Interviewer: A tryptophan on a strand, beside a helical patch rich in methionine and leucine, marks this site on 3-demethylubiquinone-9 3-methyltransferase from Alphaproteobacteria.

The target reads: MSDIINPCLWFDGQAEEAAHFYASLLPDSHVDAVNRAPADFPDGRKGDVLTVEFTLAGRPFVGLNGGPLFKFNEAVSFQIHCKDQEEVDRLSNALSAIPEAEQCGWVKDKFGLSWQIVPEVLLRLMKASDPGKAQRVMEAMLTMKRIDIAAIERAAEEGHSMNEAARSSMGVE

The starting minibinder, 70 residues long, reads: MTMSEAMRAALAEDITPEEFLELVRELFELVEELAEDNGDDDDDEEIGDLLVSLFWFIMNVAQWRFRRRQ

Backbone model:
Amino acid sequence: MSDIINPCLWFDGQAEEAAHFYASLLPDSHVDAVNRAPADFPDGRKGDVLTVEFTLAGRPFVGLNGGPLFKFNEAVSFQIHCKDQEEVDRLSNALSAIPEAEQCGWVKDKFGLSWQIVPEVLLRLMKASDPGKAQRVMEAMLTMKRIDIAAIERAAEEGHSMNEAARSSMGVE
Amino acid sequence: MTMSEAMRAALAEDITPEEFLELVRELFELVEELAEDNGDDDDDEEIGDLLVSLFWFIMNVAQWRFRRRQ
Repeated sequence: MSDIINPCLWFDGQAEEAAHFYASLLPDSHVDAVNRAPADFPDGRKGDVLTVEFTLAGRPFVGLNGGPLFKFNEAVSFQIHCKDQEEVDRLSNALSAIPEAEQCGWVKDKFGLSWQIVPEVLLRLMKASDPGKAQRVMEAMLTMKRIDIAAIERAAEEGHSMNEAARSSMGVE
Repeated sequence: MTMSEAMRAALAEDITPEEFLELVRELFELVEELAEDNGDDDDDEEIGDLLVSLFWFIMNVAQWRFRRRQ
């Protein structure tokens, strides 16, 4: 059921290079097939790579060498959920090719595709149903390019300590 | 201000980073008000889901806002 919808990514000639690059970074990932053009086409010749079928983290993808007409933008992005700072750092280092596009865990790769590199703990902190903690975590994240797990965990706890101290000193009411 | 009004304002083309951060504060204050009105466990899951939704909204809007630096 989960494999009946597969992303098809439009590249300007780099679909095979991109597929190998992504597959080298993610678990359960590989290039499945490289399909070559059976005849000349507007942006290439017979024998050029036209499509690449590949798997990323167990999900089928298609890369299409469609030519220069379309480019990726931020309206579509792929989220990677990371277990720890080591994964965040490794994937950010590998994927982030445009430093000025790096913000709030977003990176843009050398093909122009947008990724969100999100530590799993961030969602757990937001889902804890404490709006004050969630606000502090969010405000800390908004100051970041790459998400720093220790910093968001510290932000989550700082309000607790301050609130506890304030409640103790306000016991006169 | 309603949550819908605050979210719409956060998407305004000419909003400054400072104004955006103030709207973020307002959004969380609105959720805090909802949480104070409800004091049982059923509402806790609902509040958590709302906070996650706000996280995704803000995170996706913020990357555009803060990329427009000098």

What kind of evidence are we discussing?

Designer: All structures and binding effects here are computed, and would take experiments to confirm.

Interviewer: Which direction does binding move with V31->D, in binder helix 2?

Designer: The starting design has no reliable placement on the target, so the valine's partners are unknown. Predicted binding moves downward, and valine stays. The variant finds no clear placement either, so contacts cannot explain the drop.

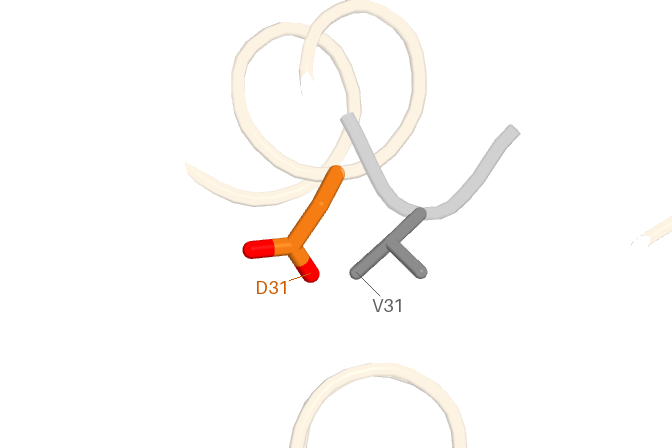
V31->D, with the old side chain gray and the new orange; target residues, blue in close-ups, are too distant to appear. These views use one predicted model apiece and draw its polar contacts as dashes; some don't hold up in repeat predictions, and the text doesn't count them.

Interviewer: How does E29->R, also in helix 2, change binding?

Designer: The glutamate's partners are likewise unknown. The mutation boosts predicted binding and is kept. The binder now settles into place, although its R29 makes no lasting target contact. The charge reversal may act indirectly.

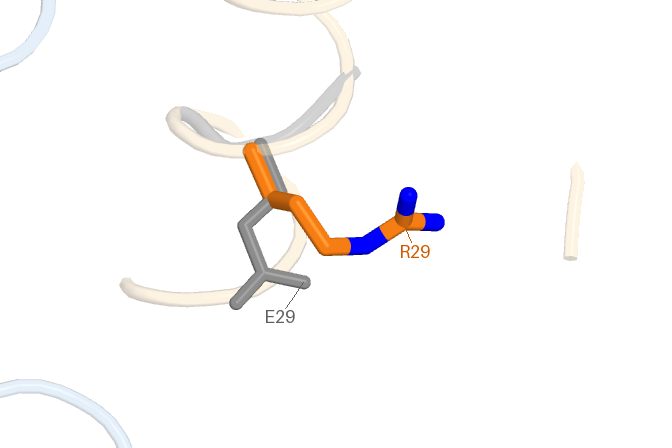
E29->R, with no target residue near enough to draw.

Interviewer: Does A35->K + Q63->Y + F66->I at least match the best design so far?

Designer: Binder A35 grazes target P131; in helix 3, Q63 meets target W106, and F66 target Q103 and L142. The combination is predicted to surpass that bar, and carries forward. Lysine rests on P131 and hydrogen-bonds to the target's S129 backbone. Tyrosine lies against Q103 and W106, bonding to target E74 and the A101 backbone, while isoleucine retains Q103. The added bonds may help, but no mutation earns individual credit.

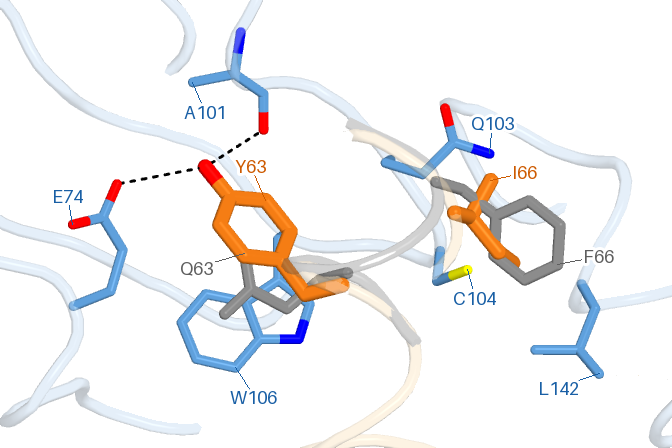
Q63->Y + F66->I among target E74, A101, Q103, W106 and L142.

Interviewer: Does W56->Y + A62->G + R67->I make a weaker binder?

Designer: In helix 3, W56 covers target Q79, H81, V118 and L123, A62 brushes target C104 and L142, and R67 forms a salt bridge with target E74. No, predicted binding is about unchanged, and the set is dropped. Tyrosine keeps only L123, glycine has no steady partner, and isoleucine meets target Q103. New packing of binder V52 against L123 may offset some losses.

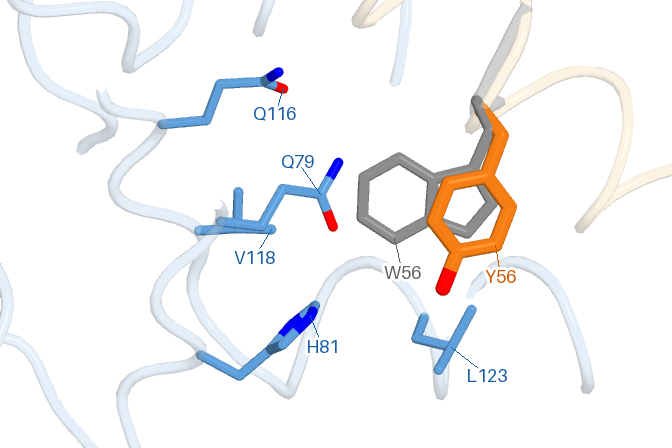
W56->Y beside target Q79, H81, V118 and L123.

Interviewer: Does L51->M + W56->F + M59->V hold onto the target as well as before?

Designer: Along helix 3, L51 touches target M126, S129, P131 and A134, W56 covers the patch just described, and M59 meets target V118 and M141. The design is predicted to hold far less well, and is discarded. It loses any dependable placement, perhaps because several packing side chains change shape together.

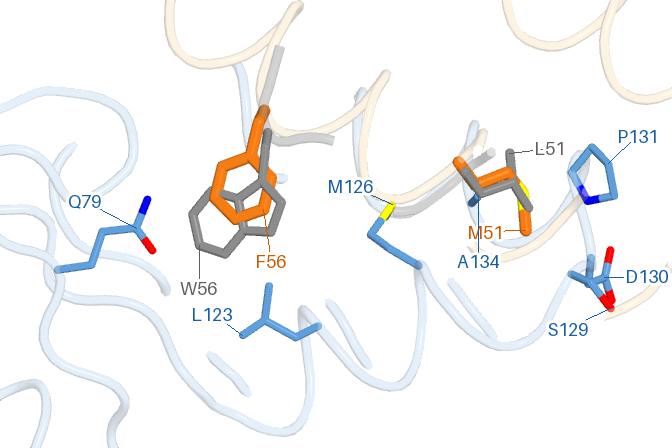
L51->M + W56->F near target Q79, L123, M126 and P131.

Interviewer: Is P17->L likely to make the binder stickier?

Designer: This helix 2 proline has no regular target partner. The prediction is less sticky, so proline remains. Leucine finds no partner either, while binder L21 and R25 lose packing against target E139, and V24 against target L142. Proline may help position the helix.

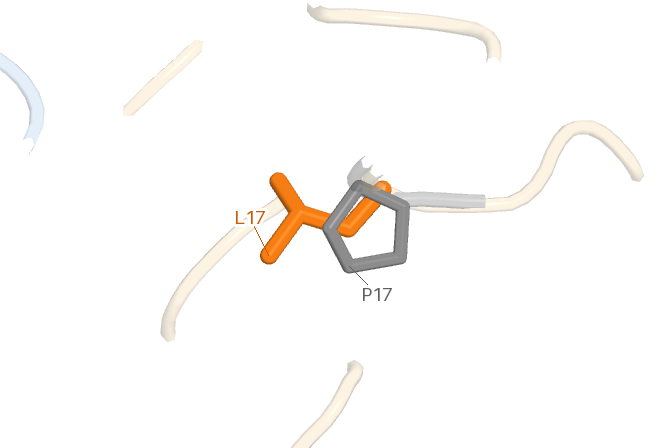
P17->L, with no target residue within drawing range.

Interviewer: Which way does binding move with D44->N?

Designer: This loop aspartate touches target S129 and shares a backbone hydrogen bond with it. Predicted binding stays flat, and aspartate is retained. Asparagine loses the packing but preserves the bond, which plausibly depends little on the side chain.

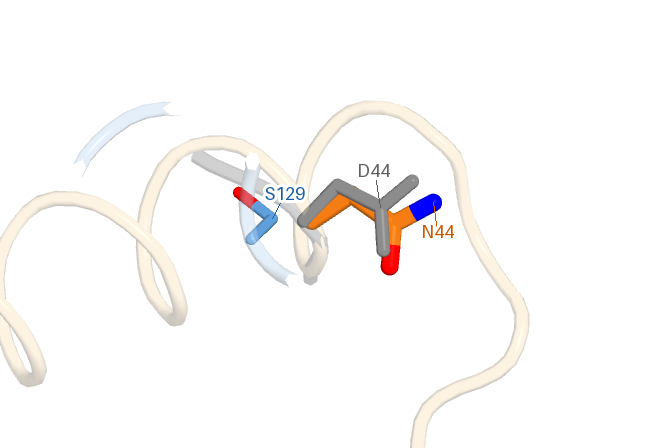
D44->N beside target S129.

Interviewer: Briefly, what does R29->N + L51->M + Y63->F do?

Designer: Binder R29 lacks a steady partner, L51 sits by target M126 and P131, and Y63 bonds to target E74 and A101. The set erodes predicted binding severely and is rejected. No reliable placement survives. L51->M appears in both collapses, making it a suspect, though neither isolates it.

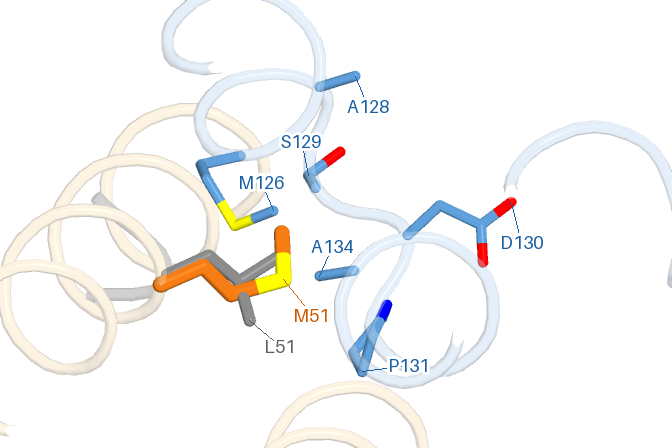
L51->M amid target M126, S129, P131 and A134.

Interviewer: Is R25->K at least as good as the best design so far?

Designer: This helix 2 arginine lies against target Q135 and forms a salt bridge with target E139. Lysine is predicted to match it, without replacing it. It touches both residues but loses the bridge, suggesting that the charge pairing adds little.

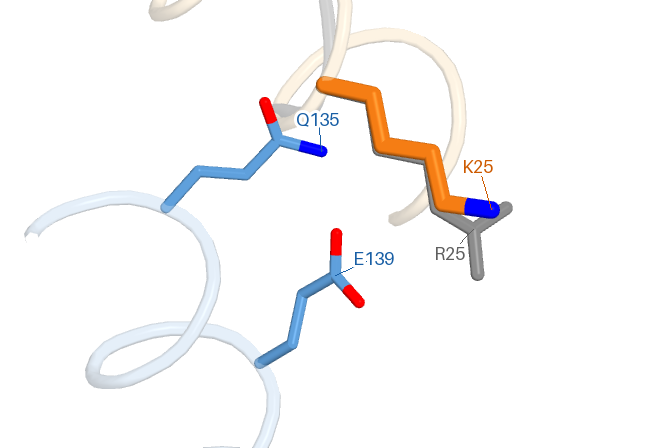
R25->K beside target Q135 and E139.

Interviewer: Does Y63->S weaken the binder?

Designer: The tyrosine bonds to target E74 and A101 and leans on Q103 and W106. No, computed binding is about the same, and tyrosine stays. Serine retains only W106, so the ring and its hydrogen bonds seem dispensable here. Polar contacts often merely repay the cost of displacing water.

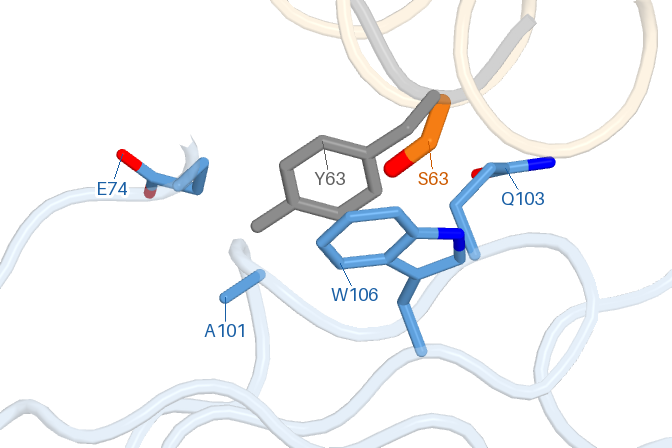
Y63->S with target E74, A101, Q103 and W106.

Interviewer: With F55->M, does the binder still hold on as well?

Designer: This helix 3 phenylalanine sits among target V118, L122, L123, M126 and M138. Yes, even better by prediction, making this the best design so far. Methionine keeps those partners except V118, and target M126 trades contact with binder L51 for binder F28. A flexible hydrophobic chain may fit this patch better than a rigid ring.

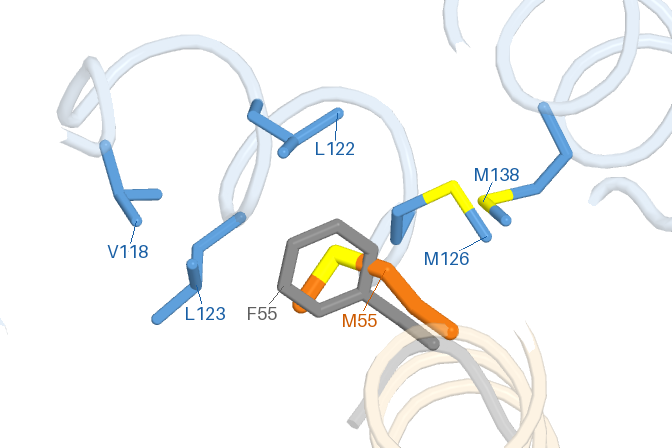
F55->M among target V118, L122, L123, M126 and M138.

Interviewer: Should E32->S + I58->L + N60->D make it stickier?

Designer: Binder E32 touches target P131, I58 target M138 and L142, and N60 target W106. No, expected binding is unchanged, and the set is left behind. The replacements keep those partners, except that leucine loses L142. Binder F20 now reaches that residue, possibly compensating.

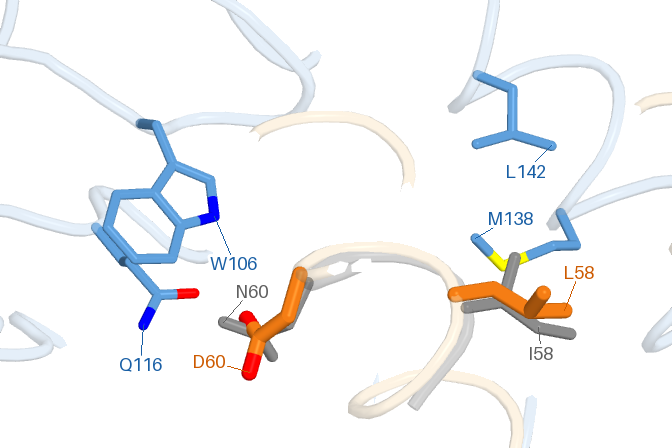
I58->L + N60->D near target W106, M138 and L142.

Interviewer: Where does binding go with V24->I + E45->Q + N60->T?

Designer: Binder V24 meets target L142, E45 in helix 3 has no steady partner, and N60 meets target W106. Predicted binding stays level, so these are not adopted. Isoleucine only skims L142, glutamine remains unengaged, and threonine keeps W106, which seems to accept various small neighbours.

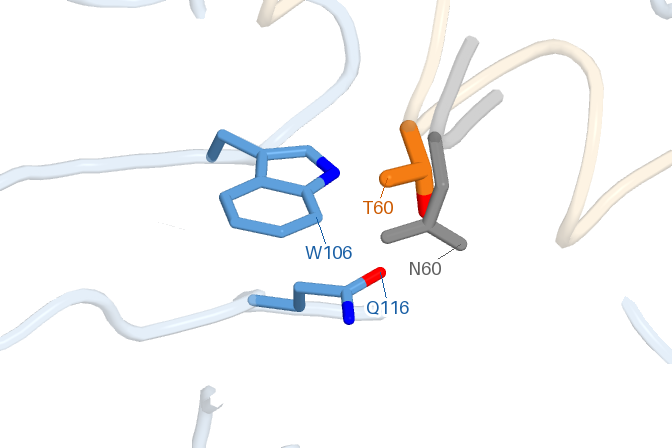
N60->T beside target W106 and Q116.

Interviewer: How does L21->F affect binding?

Designer: This helix 2 leucine rests against target E139. The mutation erodes predicted binding, so leucine stays. Phenylalanine contacts target L142 instead; its bulk may fit poorly where leucine sits.

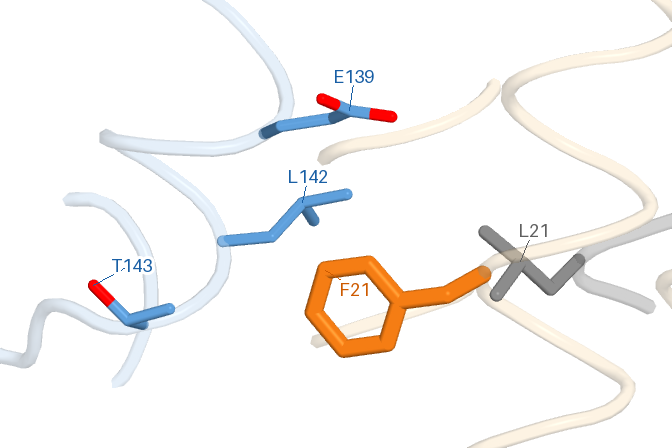
L21->F near target E139, L142 and T143.

Interviewer: Does E32->R + W56->Y + R67->I clear the bar set by the best design so far?

Designer: Binder E32 touches target P131, and W56 target Q79, H81, V118 and L123. Binder R67 pairs with target E74 and touches A101, but lies near the target's positive K108. Yes, the design is predicted to exceed it, and is kept. Arginine retains P131 and hydrogen-bonds to target Q135, tyrosine just brushes Q79 and L123, and isoleucine retains A101. Binder Y63 also bonds to target S114. New bonds and relief of charge repulsion may contribute, but the latter two mutations gave no predicted gain alongside A62->G, so context appears to matter.

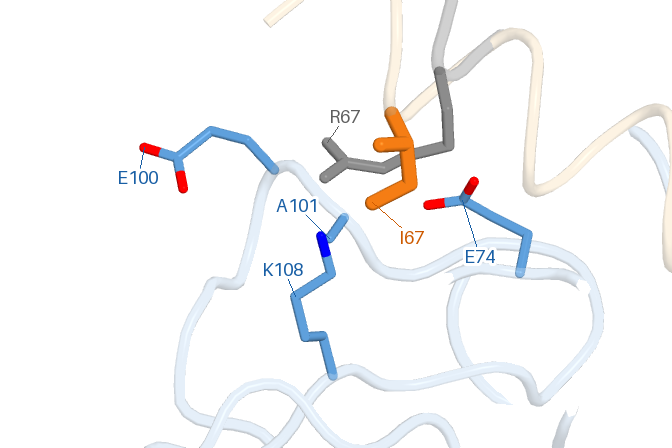
R67->I with target E74, E100, A101 and K108.

Interviewer: Does D40->G + E45->P + L51->N give a weaker binder?

Designer: Binder D40, in a loop, has no lasting partner, E45 grazes target S129, and L51 touches target S129, P131 and A134. No, a stronger one is predicted, and all three carry forward. Asparagine packs against target M126 and A134 and hydrogen-bonds to the M126 and A128 backbones. Its amide may suit the exposed backbone where that target helix ends. Glycine and proline make no steady contact but might reshape the binder's loop; the contributions cannot be separated.

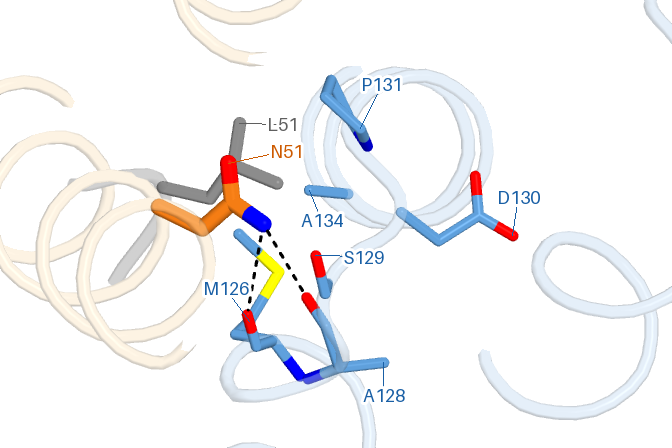
L51->N amid target M126, A128, S129, P131 and A134.

Interviewer: Does the L11->A design hold on as well as before?

Designer: This helix 1 leucine has no persistent target contact. No, the modelled hold is weaker, and leucine stays. Alanine has no partner either, yet binder M59 and N60 lose target W106, and N60 its bond to the target's E74 backbone. Leucine may support the fold that positions helix 3.

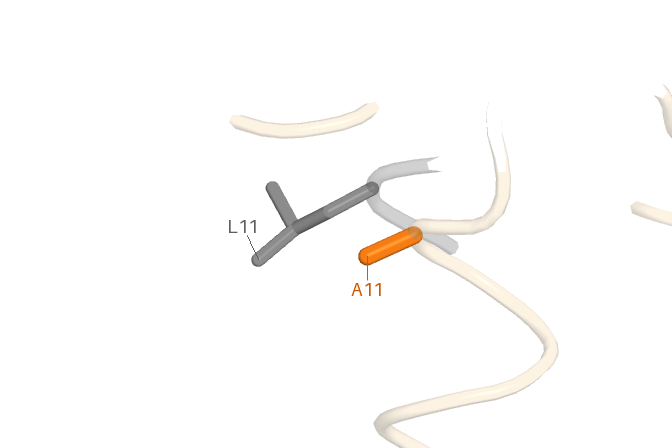
L11->A, with no target residue close enough to show.

Interviewer: Which design comes out best overall?

Designer: The one carrying E29->R + E32->R + A35->K + D40->G + E45->P + L51->N + F55->M + W56->Y + Q63->Y + F66->I + R67->I, predicted to bind far better than the start, with a confidently modelled interface.

Its sequence is: MTMSEAMRAALAEDITPEEFLELVRELFRLVRELKEDNGGDDDDPEIGDLNVSLMYFIMNVAYWRIIRRQ

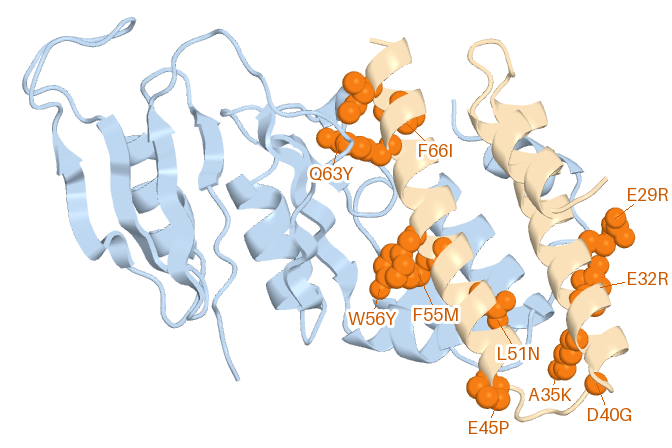
The final complex, target pale blue and binder pale orange, with side chains that differ from the start as orange spheres.

Interviewer: So what does this target want from a binder?

Designer: The predictions favor a hydrophobic centre, with binder V24, F28, V52, M55, I58 and M59 covering the target's patch around L122, M126, M138 and L142, and methionine preferred to phenylalanine at 55. At one edge, they favor hydrogen-bond donors, binder K35 and N51, facing the target backbone from M126 to S129, though both arrive with other mutations. At the other, binder M59, N60 and Y63 surround target W106, with small polar residues tolerated at 60 and 63, while binder I66 and I67 offer nonpolar surface to target A101.

In the binder, the predictions argue against aspartate at 31, phenylalanine at 21 and the combinations containing methionine at 51. They also favor keeping L11 and P17, which may shape the interface without steadily touching the target.